The binder covers a mostly helical surface of a DUF2732 family protein, taking in parts of two helices and the loop that joins them. It is an antibody Fv with a heavy chain (HC) and a light chain (LC). Every structure and outcome here is a computer prediction that no experiment has tested.

Target: MTSNIELRNSANTKLTYARAIINTILNSAILDNEDIENTLEAALKLIEKANDNVAQINIEVPNA

Starting design: VH: QVQLKESGPGLVAPSQSLSITCTVSGLSLTEYNINWVRQPPGKGLEWLGMINTKGKTVYNSTLKSRLSISKDNSKSQIFLKMNSLQTIDDARYYCVRSDKYIPILDYWGQGTLVTVSA VL: QAVVTQESALTTSPGETVTLTCRSSTGAVTERDFANWVQEKPDHLFTGLIGATSIRIPGVPARFSGSLIGDKAALTITGAQTEDEAIYFCALLFKDELVFGGGTKLTVL

Co-folded model of the target and the binder:
């Protein structure tokens, strides 16, 4: 079972990579529309996987 | 295991052209970009250019008129051609892998030494 | 043309934390400059450490971290080792072109 810390770290890594991909699009002069679409899709997939990691985090709350 | 290996002529006469081949293994040229970088003896690093997965190139603007980068995906080879060499082009030349989407210089070749002399 | 500036030399001791910096002539360094850090060891052995400011390349020891500090990119080595004695280059991206700094010689005594 993946720990909450491992899930958080995995999500953060994916989001860091997705931000870097988006910044590449914002800075690049050589990407055509197809390149931009494919690159955005790669970033979106990373964001979706990061959301999946967060959704698996189990918050242990004492019964009150 | 990712490996990049440069092969070049060693010695080049002034005003002649340089051709260097980078042979890669453990990676596909349809998935990674390849950069060329050089280091003159006792000096720092200079980026020369990059070829992306679709064959599009970007060159160091100060050298662009003398450079050509191409590749053959099926042979896992990338080619650097530089025209009109002078002694200022003495350097160790490297091919360097970078991510398809992000300019991260991760794996470096061993480099090949090029000397411009009569 | 943009100039990337690094300390020419720094000295540290084993176990100490040391920070190398990377400055741009065009202004503050941001994540859009995609700072890369590369290590050079004898003989001409180059190893990528960090890219896109803070992304550690797989296999690089965890003591190496990248960040932005003030207006500069920074490479921090937390708990320096004697084998970290090397030359460290940074590179920044300007309009699709990478520009290297002059390199920092790190001595570990």
């Amino acid at each position: 079972m993946t720990s909450n810390i491992e899930l958080r770290n995995s999500a953060n890594t994916k989001l860091t990579y997705a931000r870097a991909i988006i910044n590449t699009i914002l800075n690049s002069a050589i990407l055509d529309n197809e390149d931009i679409e494919n690159t955005l899709e790669a970033a979106l997939k990373l964001i979706e996987k990061a959301n999946d990691n967060v959704a698996q985090i189990n918050i242990e709350v004492p019964n009150a | 295991q990712v490996q990049l290996k440069e092969s070049g002529p060693g010695l080049v006469a002034p005003s002649q052209s340089l051709s260097i081949t980078c042979t890669v293994s453990g990676l596909s040229l349809t998935e990674y970009n390849i950069n060329w970088v050089r280091q003159p003896p006792g000096k720092g690093l200079e980026w020369l250019g990059m070829i992306n997965t679709k064959g599009k190139t970007v060159y160091n603007s100060t050298l662009k008129s003398r450079l050509s980068i191409s590749k053959d995906n099926s042979k896992s080879q990338i080619f650097l051609k530089m025209n009109s060499l002078q002694t200022i082009d003495d350097a160790r030349y490297y091919c360097v892998r970078s991510d398809k989407y992000i300019p991260i210089l991760d794996y470096w070749g061993q480099g090949t030494l090029v000397t411009v002399s009569a | 043309q943009a100039v990337v500036t690094q300390e020419s030399a720094l000295t540290t001791s084993p176990g100490e934390t040391v920070t190398l910096t990377c400055r741009s002539s065009t202004g503050a360094v941001t994540e859009r400059d995609f700072a890369n850090w590369v290590q050079e060891k004898p003989d001409h052995l180059f190893t990528g450490l960090i890219g896109a400011t803070s992304i550690r390349i797989p296999g690089v020891p965890a003591r190496f971290s990248g960040s932005l500090i003030g207006d500069k990119a920074a490479l921090t080595i937390t708990g320096a080792q004697t084998e970290d004695e090397a030359i460290y280059f940074c590179a920044l991206l300007f309009k699709d072109e990478l520009v290297f700094g002059g390199g920092t010689k790190l001595t570990v005594l």

Numbering runs sequentially along each chain, without an antibody scheme. Binder residues carry HC or LC, and unprefixed residues are the target's. Each trial mutates the incumbent, the best design so far.

Trial 1 makes LC R32A+D96N. LC R32, in CDR-L1, lies against N23 and L26 and hydrogen-bonds through its backbone to N27. LC D96, in CDR-L3, touches S28 and bonds to the A29 backbone. The variant ranks lower. No reliable pose emerges, so lost packing and a weaker hydrogen-bond acceptor are only possible causes.

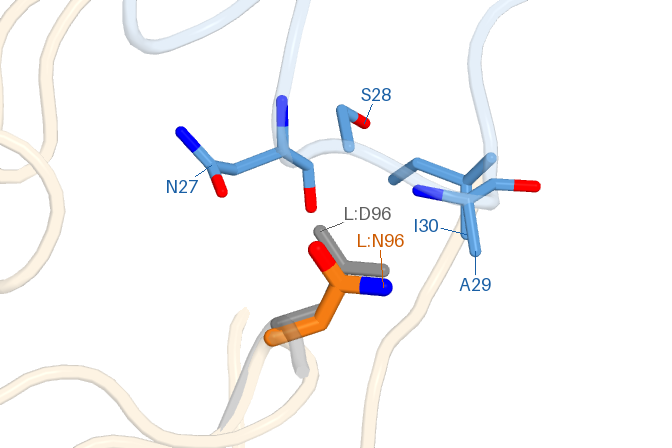
LC D96N beside target N27, S28, A29 and I30, with the old side chain gray, the new one orange and the target's residues blue. Each close-up shows one of several predicted models, with close polar atoms joined by dashes; the text counts only contacts that most of the models share.

Trial 2 is HC K54A+Y101S. HC K54, in CDR-H2, forms salt bridges with D32, E34 and D35. HC Y101, in CDR-H3, rests on I21, T39 and A42, and its backbone bonds to T24. The pair is predicted to impair binding. The binder cannot be placed with confidence, perhaps because such small residues replace neither the charge nor the ring.

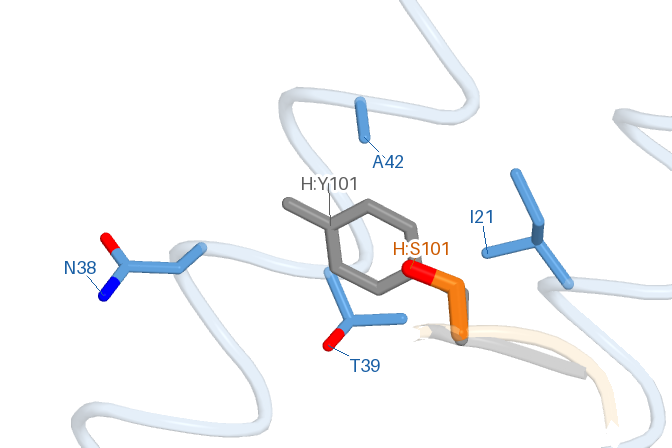
HC Y101S with target I21, N38, T39 and A42.

Trial 3 alters CDR-L2 with LC A52V+I55V. LC A52 grazes A20, while LC I55 sits against T16 and Y17. This is a poorer predicted binder. Its pose is uncertain, though valine might crowd the first site or fall short at the second.

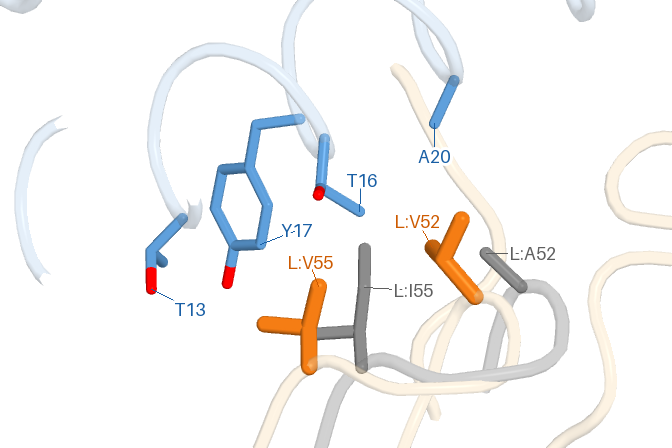
LC A52V+I55V near target T13, T16, Y17 and A20.

Trial 4, HC K54N+Y101F, revisits the lysine at the acidic patch and the tyrosine on I21, T39 and A42. The ranking is essentially unchanged, and the incumbent stays. HC F101 keeps the tyrosine's contacts, suggesting that the hydroxyl is dispensable. HC N54 trades the salt bridges for a hydrogen bond to D35, so a positive charge there appears not to be essential.

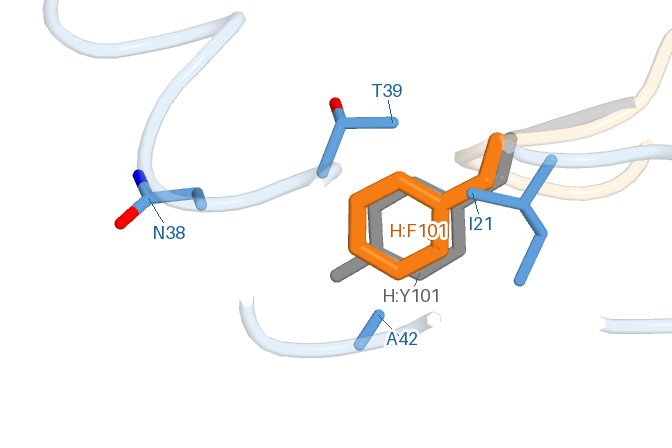
HC Y101F with target I21, N38, T39 and A42.

Trial 5 tries HC N52I+V58I in CDR-H2, where HC N52 brushes I30 and HC V58 packs against it. The variant ranks about level with the incumbent and is not kept. HC I58 still meets I30 and HC I52 makes no lasting contact, so the added bulk seems to find nothing new to cover.

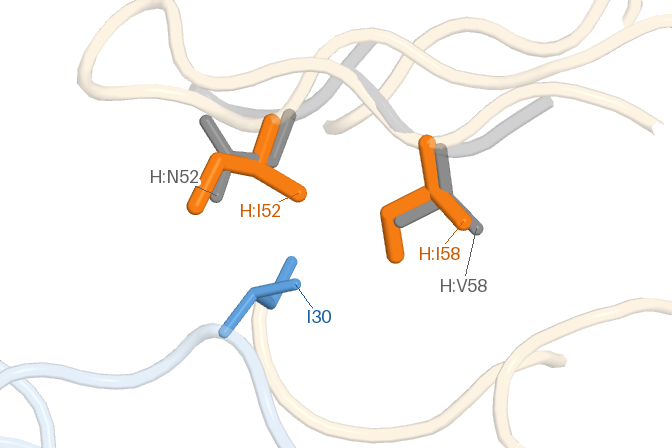
HC N52I+V58I beside target I30.

Trial 6 combines HC D99I+LC I55S. HC D99, in CDR-H3, hydrogen-bonds to Y17, and LC I55 covers T16 and Y17. The calculation strongly disfavors the pair. There is no dependable pose, but removing both a polar and a nonpolar partner of Y17 is a plausible cause.

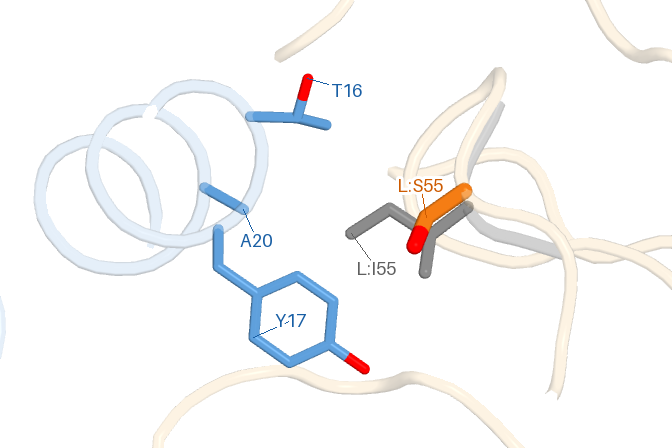
LC I55S with target T16, Y17 and A20.

Trial 7 is HC K54R+I102V. The lysine pairs with D32, E34 and D35, and HC I102, in CDR-H3, lies on Y17, A20 and I21. The variant ranks far higher and becomes the incumbent. HC R54 keeps the salt bridges and adds packing on E34, while HC V102 retains the isoleucine's partners. LC F34 gains N27 and loses A20, and LC R32 loses its bond to N27. Arginine's broad charged group may span the acidic patch better, although the valine could also contribute.

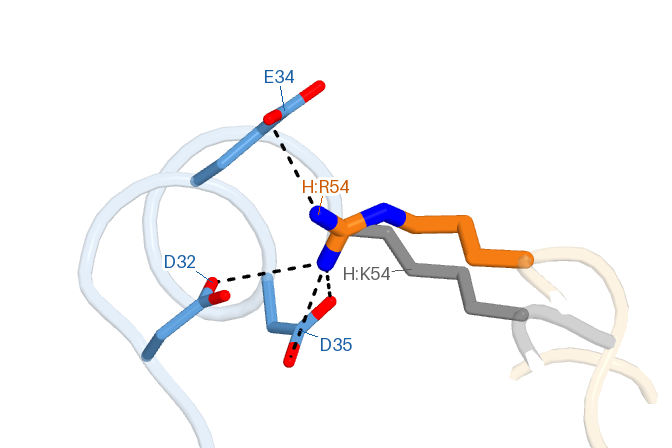
HC K54R facing target D32, E34 and D35.

Trial 8 makes LC R32I+F34L+I55M+L93V. LC R32 touches N23 and L26, and its CDR-L1 neighbor LC F34 touches N23, T24 and N27. LC I55 covers T16 and Y17, and LC L93, in CDR-L3, just reaches N27. The set is predicted to improve binding and is carried forward. LC I32 packs against L26 and N27, LC L34 against N23 and T24, and LC M55 against T16 and Y17. The backbones of LC I32, LC V93 and LC K95 now bond to N27. HC P103 gains T24 and HC K56 bonds to the I30 backbone, while HC Y101 loses its bond to T24. Smaller side chains may let the loops settle around N27, but no single mutation can be credited.

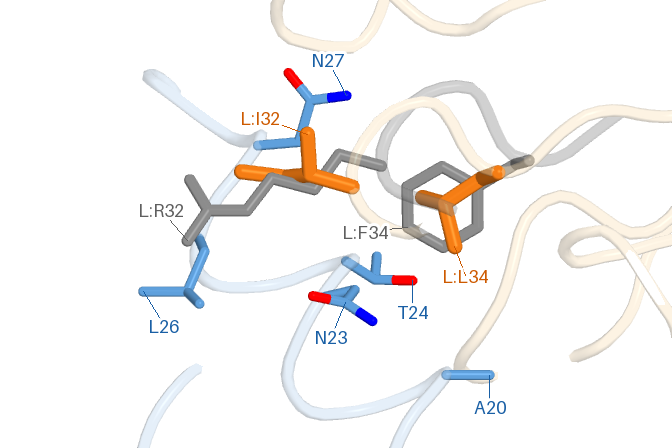
LC R32I+F34L with target A20, N23, T24, L26 and N27.

Trial 9 tests HC N52S+V58P. HC N52 has no persistent target contact by now, and HC V58 rests on I30. The result is a better predicted binder and the new incumbent. HC P58 stays on I30 and HC S52 makes no stable contact. Elsewhere, LC L34 reaches A20, LC K95 gains S28 and a bond to the L26 backbone, and HC K56 loses its bond to I30. Contacts at the mutated sites do not explain the gain, which may reflect loop shape.

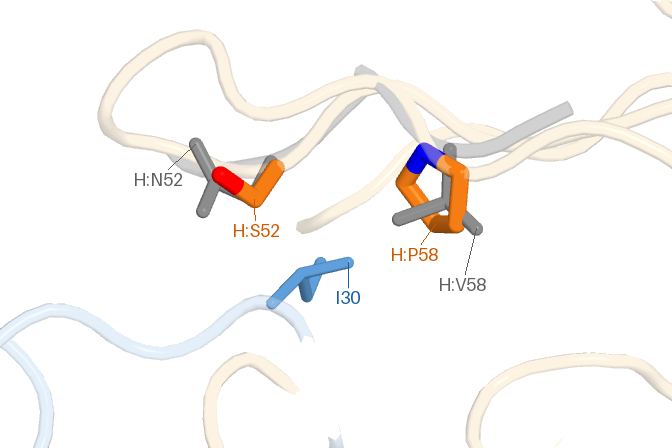
HC N52S+V58P beside target I30.

Trial 10 pairs HC K56I+LC F94E. HC K56, in CDR-H2, forms salt bridges with D32 and D35, and LC F94, in CDR-L3, skims N27. The variant ranks much worse and has no trustworthy pose. Both mutations make the binder more negative, which may suit this acidic target poorly.

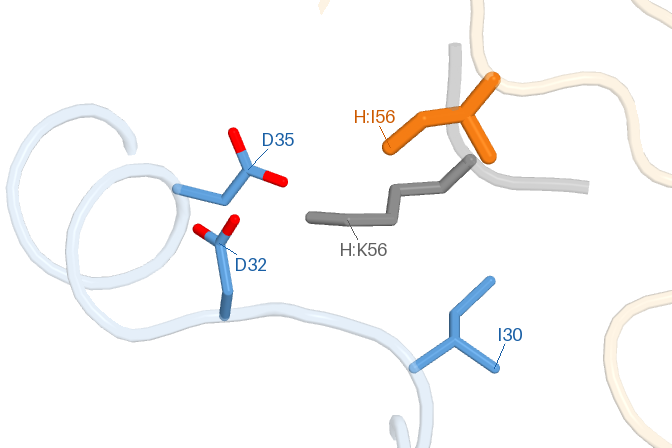
HC K56I with target I30, D32 and D35.

Trial 11 makes HC Y101L+HC V102W+LC I32A+LC K95Y. HC Y101 covers I21, T39 and A42, and HC V102 covers Y17, A20 and I21. LC I32 and LC K95 bond to N27 through their backbones, and the lysine also engages L26 and S28. The set is predicted to impair binding severely. Tryptophan may be too large for the valine's site, but without a clear pose the effects cannot be separated.

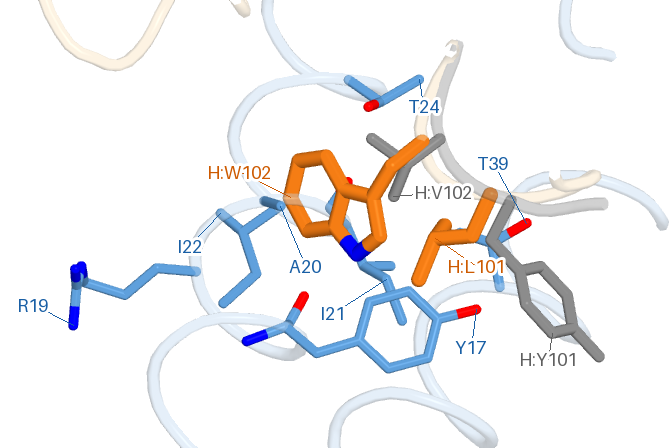
HC Y101L+V102W, laid onto the earlier design's pose, with target Y17, R19, A20, I21, I22, T24 and T39.

Trial 12 is LC I32P+L34Y. The isoleucine's backbone bonds to N27, and the leucine lies on A20, N23 and T24. The calculation disfavors the pair. LC P32 touches N23 but no longer bonds to N27, and LC Y34 adds hydrogen bonds to A20 and T24. Meanwhile HC P103 loses T24, LC V93 loses N27 and LC K95 loses L26. The new bonds apparently do not make up for the disturbance around them.

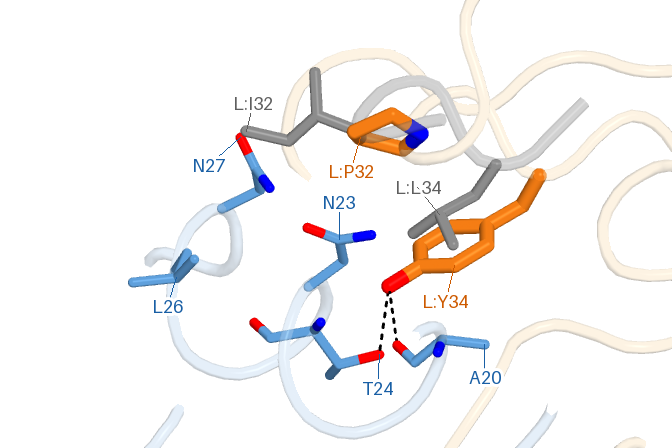
LC I32P+L34Y with target A20, N23, T24, L26 and N27.

Trial 13 introduces HC D99G+LC I32N. The aspartate bonds to and packs against Y17, and the isoleucine's backbone bonds to N27. The variant ranks far lower. HC G99 has no steady partner. LC N32 keeps the N27 bond, but LC K95 loses L26 and S28, and LC D96 loses a backbone bond to N27. Releasing Y17 and loosening CDR-L3 could each contribute.

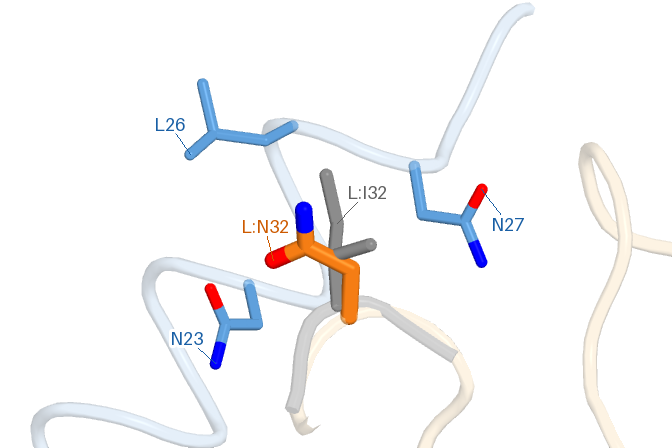
LC I32N with target N23, L26 and N27.

Trial 14, HC Y101I+LC K95E, replaces the ring on I21, T39 and A42 and the lysine that engages L26, N27 and S28. This is a much poorer predicted binder. HC I101 reaches only I21, and LC E95 keeps only its backbone bond to N27. Isoleucine seems too short to span the two helices, and glutamate cannot donate a side-chain hydrogen bond to the L26 backbone.

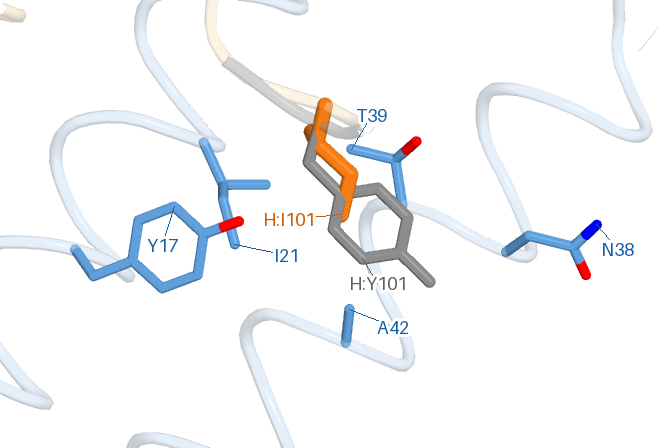
HC Y101I with target Y17, I21, N38, T39 and A42.

Trial 15 tries HC P58A+LC L34P. The proline rests on I30, and the leucine on A20, N23 and T24. The variant ranks worse. HC A58 still touches I30, but LC P34 makes no lasting contact, and the neighboring contacts lost in trial 12 go again. This points tentatively to the missing leucine.

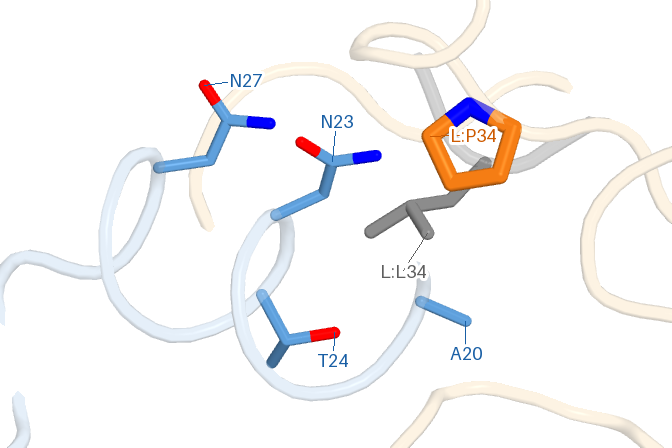
LC L34P with target A20, N23, T24 and N27.

Trial 16 is HC D99N+LC L34Y, changing the aspartate on Y17 and the leucine on A20, N23 and T24. It is heavily disfavored by the calculation. HC N99 fails to hold Y17. LC Y34 bonds as in trial 12, while LC I32 and LC V93 lose N27. The steeper drop than in that trial hints that the carboxylate matters, though the accompanying mutations differ.

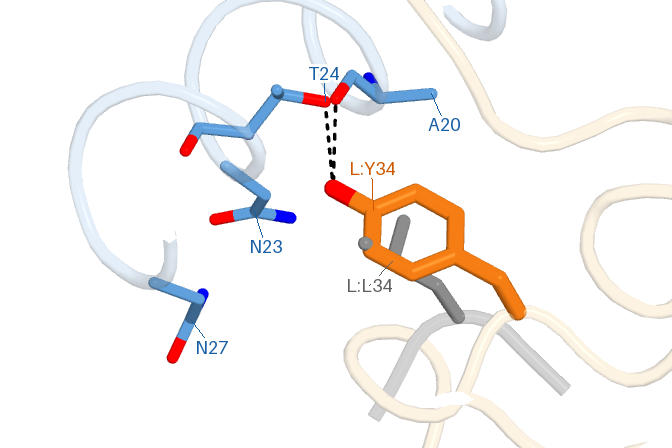
LC L34Y with target A20, N23, T24 and N27.

Trial 17 makes HC R54K+HC V102A+LC I32N+LC L34F. The arginine pairs with D32, E34 and D35, and the valine covers Y17, A20 and I21. The isoleucine bonds to N27, and the leucine covers A20, N23 and T24. The variant ranks much lower. HC K54 keeps the salt bridges but not the packing on E34, HC A102 touches only A20, and LC F34 keeps the leucine's partners. LC N32, LC V93 and LC K95 all lack the bonds to N27, so the cost is probably spread over several sites.

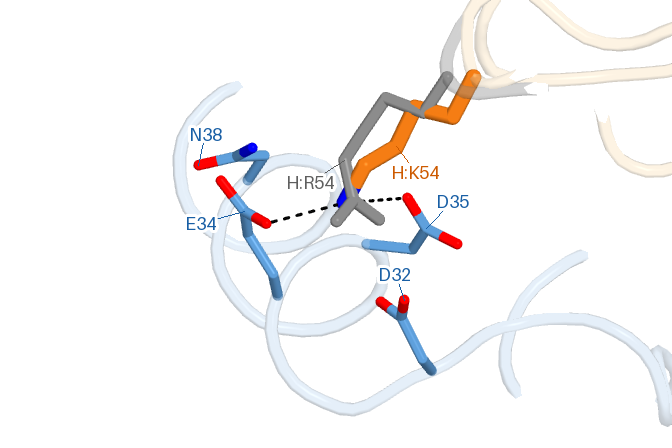
HC R54K with target D32, E34, D35 and N38.

Trial 18 makes just HC R54K+LC I32N, at the acidic patch and the N27 backbone bond. These are predicted to impair binding greatly. HC K54 forms salt bridges only with E34 and D35. LC N32 holds N27, but LC V93 and LC K95 lose it. These two mutations suffice for a large drop, though their shares are unresolved.

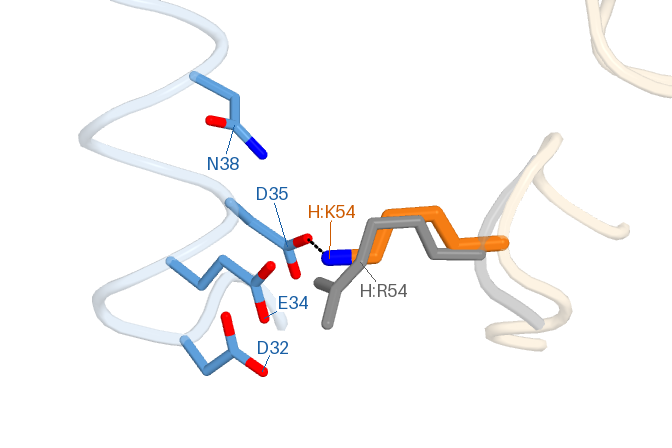
HC R54K facing target D32, E34, D35 and N38.

The best design overall is the incumbent from trial 9, carrying HC N52S+K54R+V58P+I102V and LC R32I+F34L+I55M+L93V. It ranks far above the start, and its interface is modelled with confidence.

Final design: VH: QVQLKESGPGLVAPSQSLSITCTVSGLSLTEYNINWVRQPPGKGLEWLGMISTRGKTPYNSTLKSRLSISKDNSKSQIFLKMNSLQTIDDARYYCVRSDKYVPILDYWGQGTLVTVSA VL: QAVVTQESALTTSPGETVTLTCRSSTGAVTEIDLANWVQEKPDHLFTGLIGATSMRIPGVPARFSGSLIGDKAALTITGAQTEDEAIYFCALVFKDELVFGGGTKLTVL

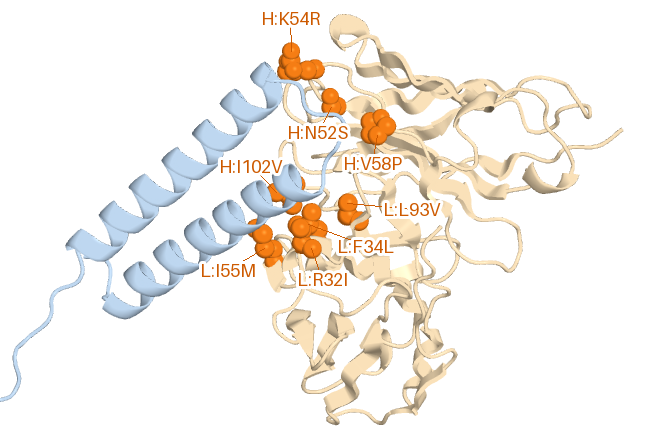
The whole final complex, with the target pale blue, the binder pale orange and side chains that differ from the start shown as orange spheres.

The predictions favor positive residues facing D32, E34 and D35, with arginine at HC 54 and lysine at HC 56. On the helices, they favor an aromatic ring at HC 101 spanning I21, T39 and A42, and aspartate at HC 99 bonding to Y17. Around these go moderate nonpolar side chains: valine at HC 102 on Y17, A20 and I21, leucine at LC 34 on A20, N23 and T24, and methionine at LC 55 on T16 and Y17. LC E31 pairs with R19 in the starting and final designs but is never varied.

At the target's loop, the favored design has proline at HC 58 on I30, backbone bonds to N27 from LC I32 and LC V93, and LC K95 and LC D96 engaging the stretch from L26 to I30. The calculation disfavors variants with a nonaromatic HC 101, a replaced HC D99, alanine or tryptophan at HC 102, asparagine at LC 32, tyrosine or proline at LC 34, or glutamate at LC 94 or LC 95. Every trial changes several residues, so each of these preferences is an inference from combinations.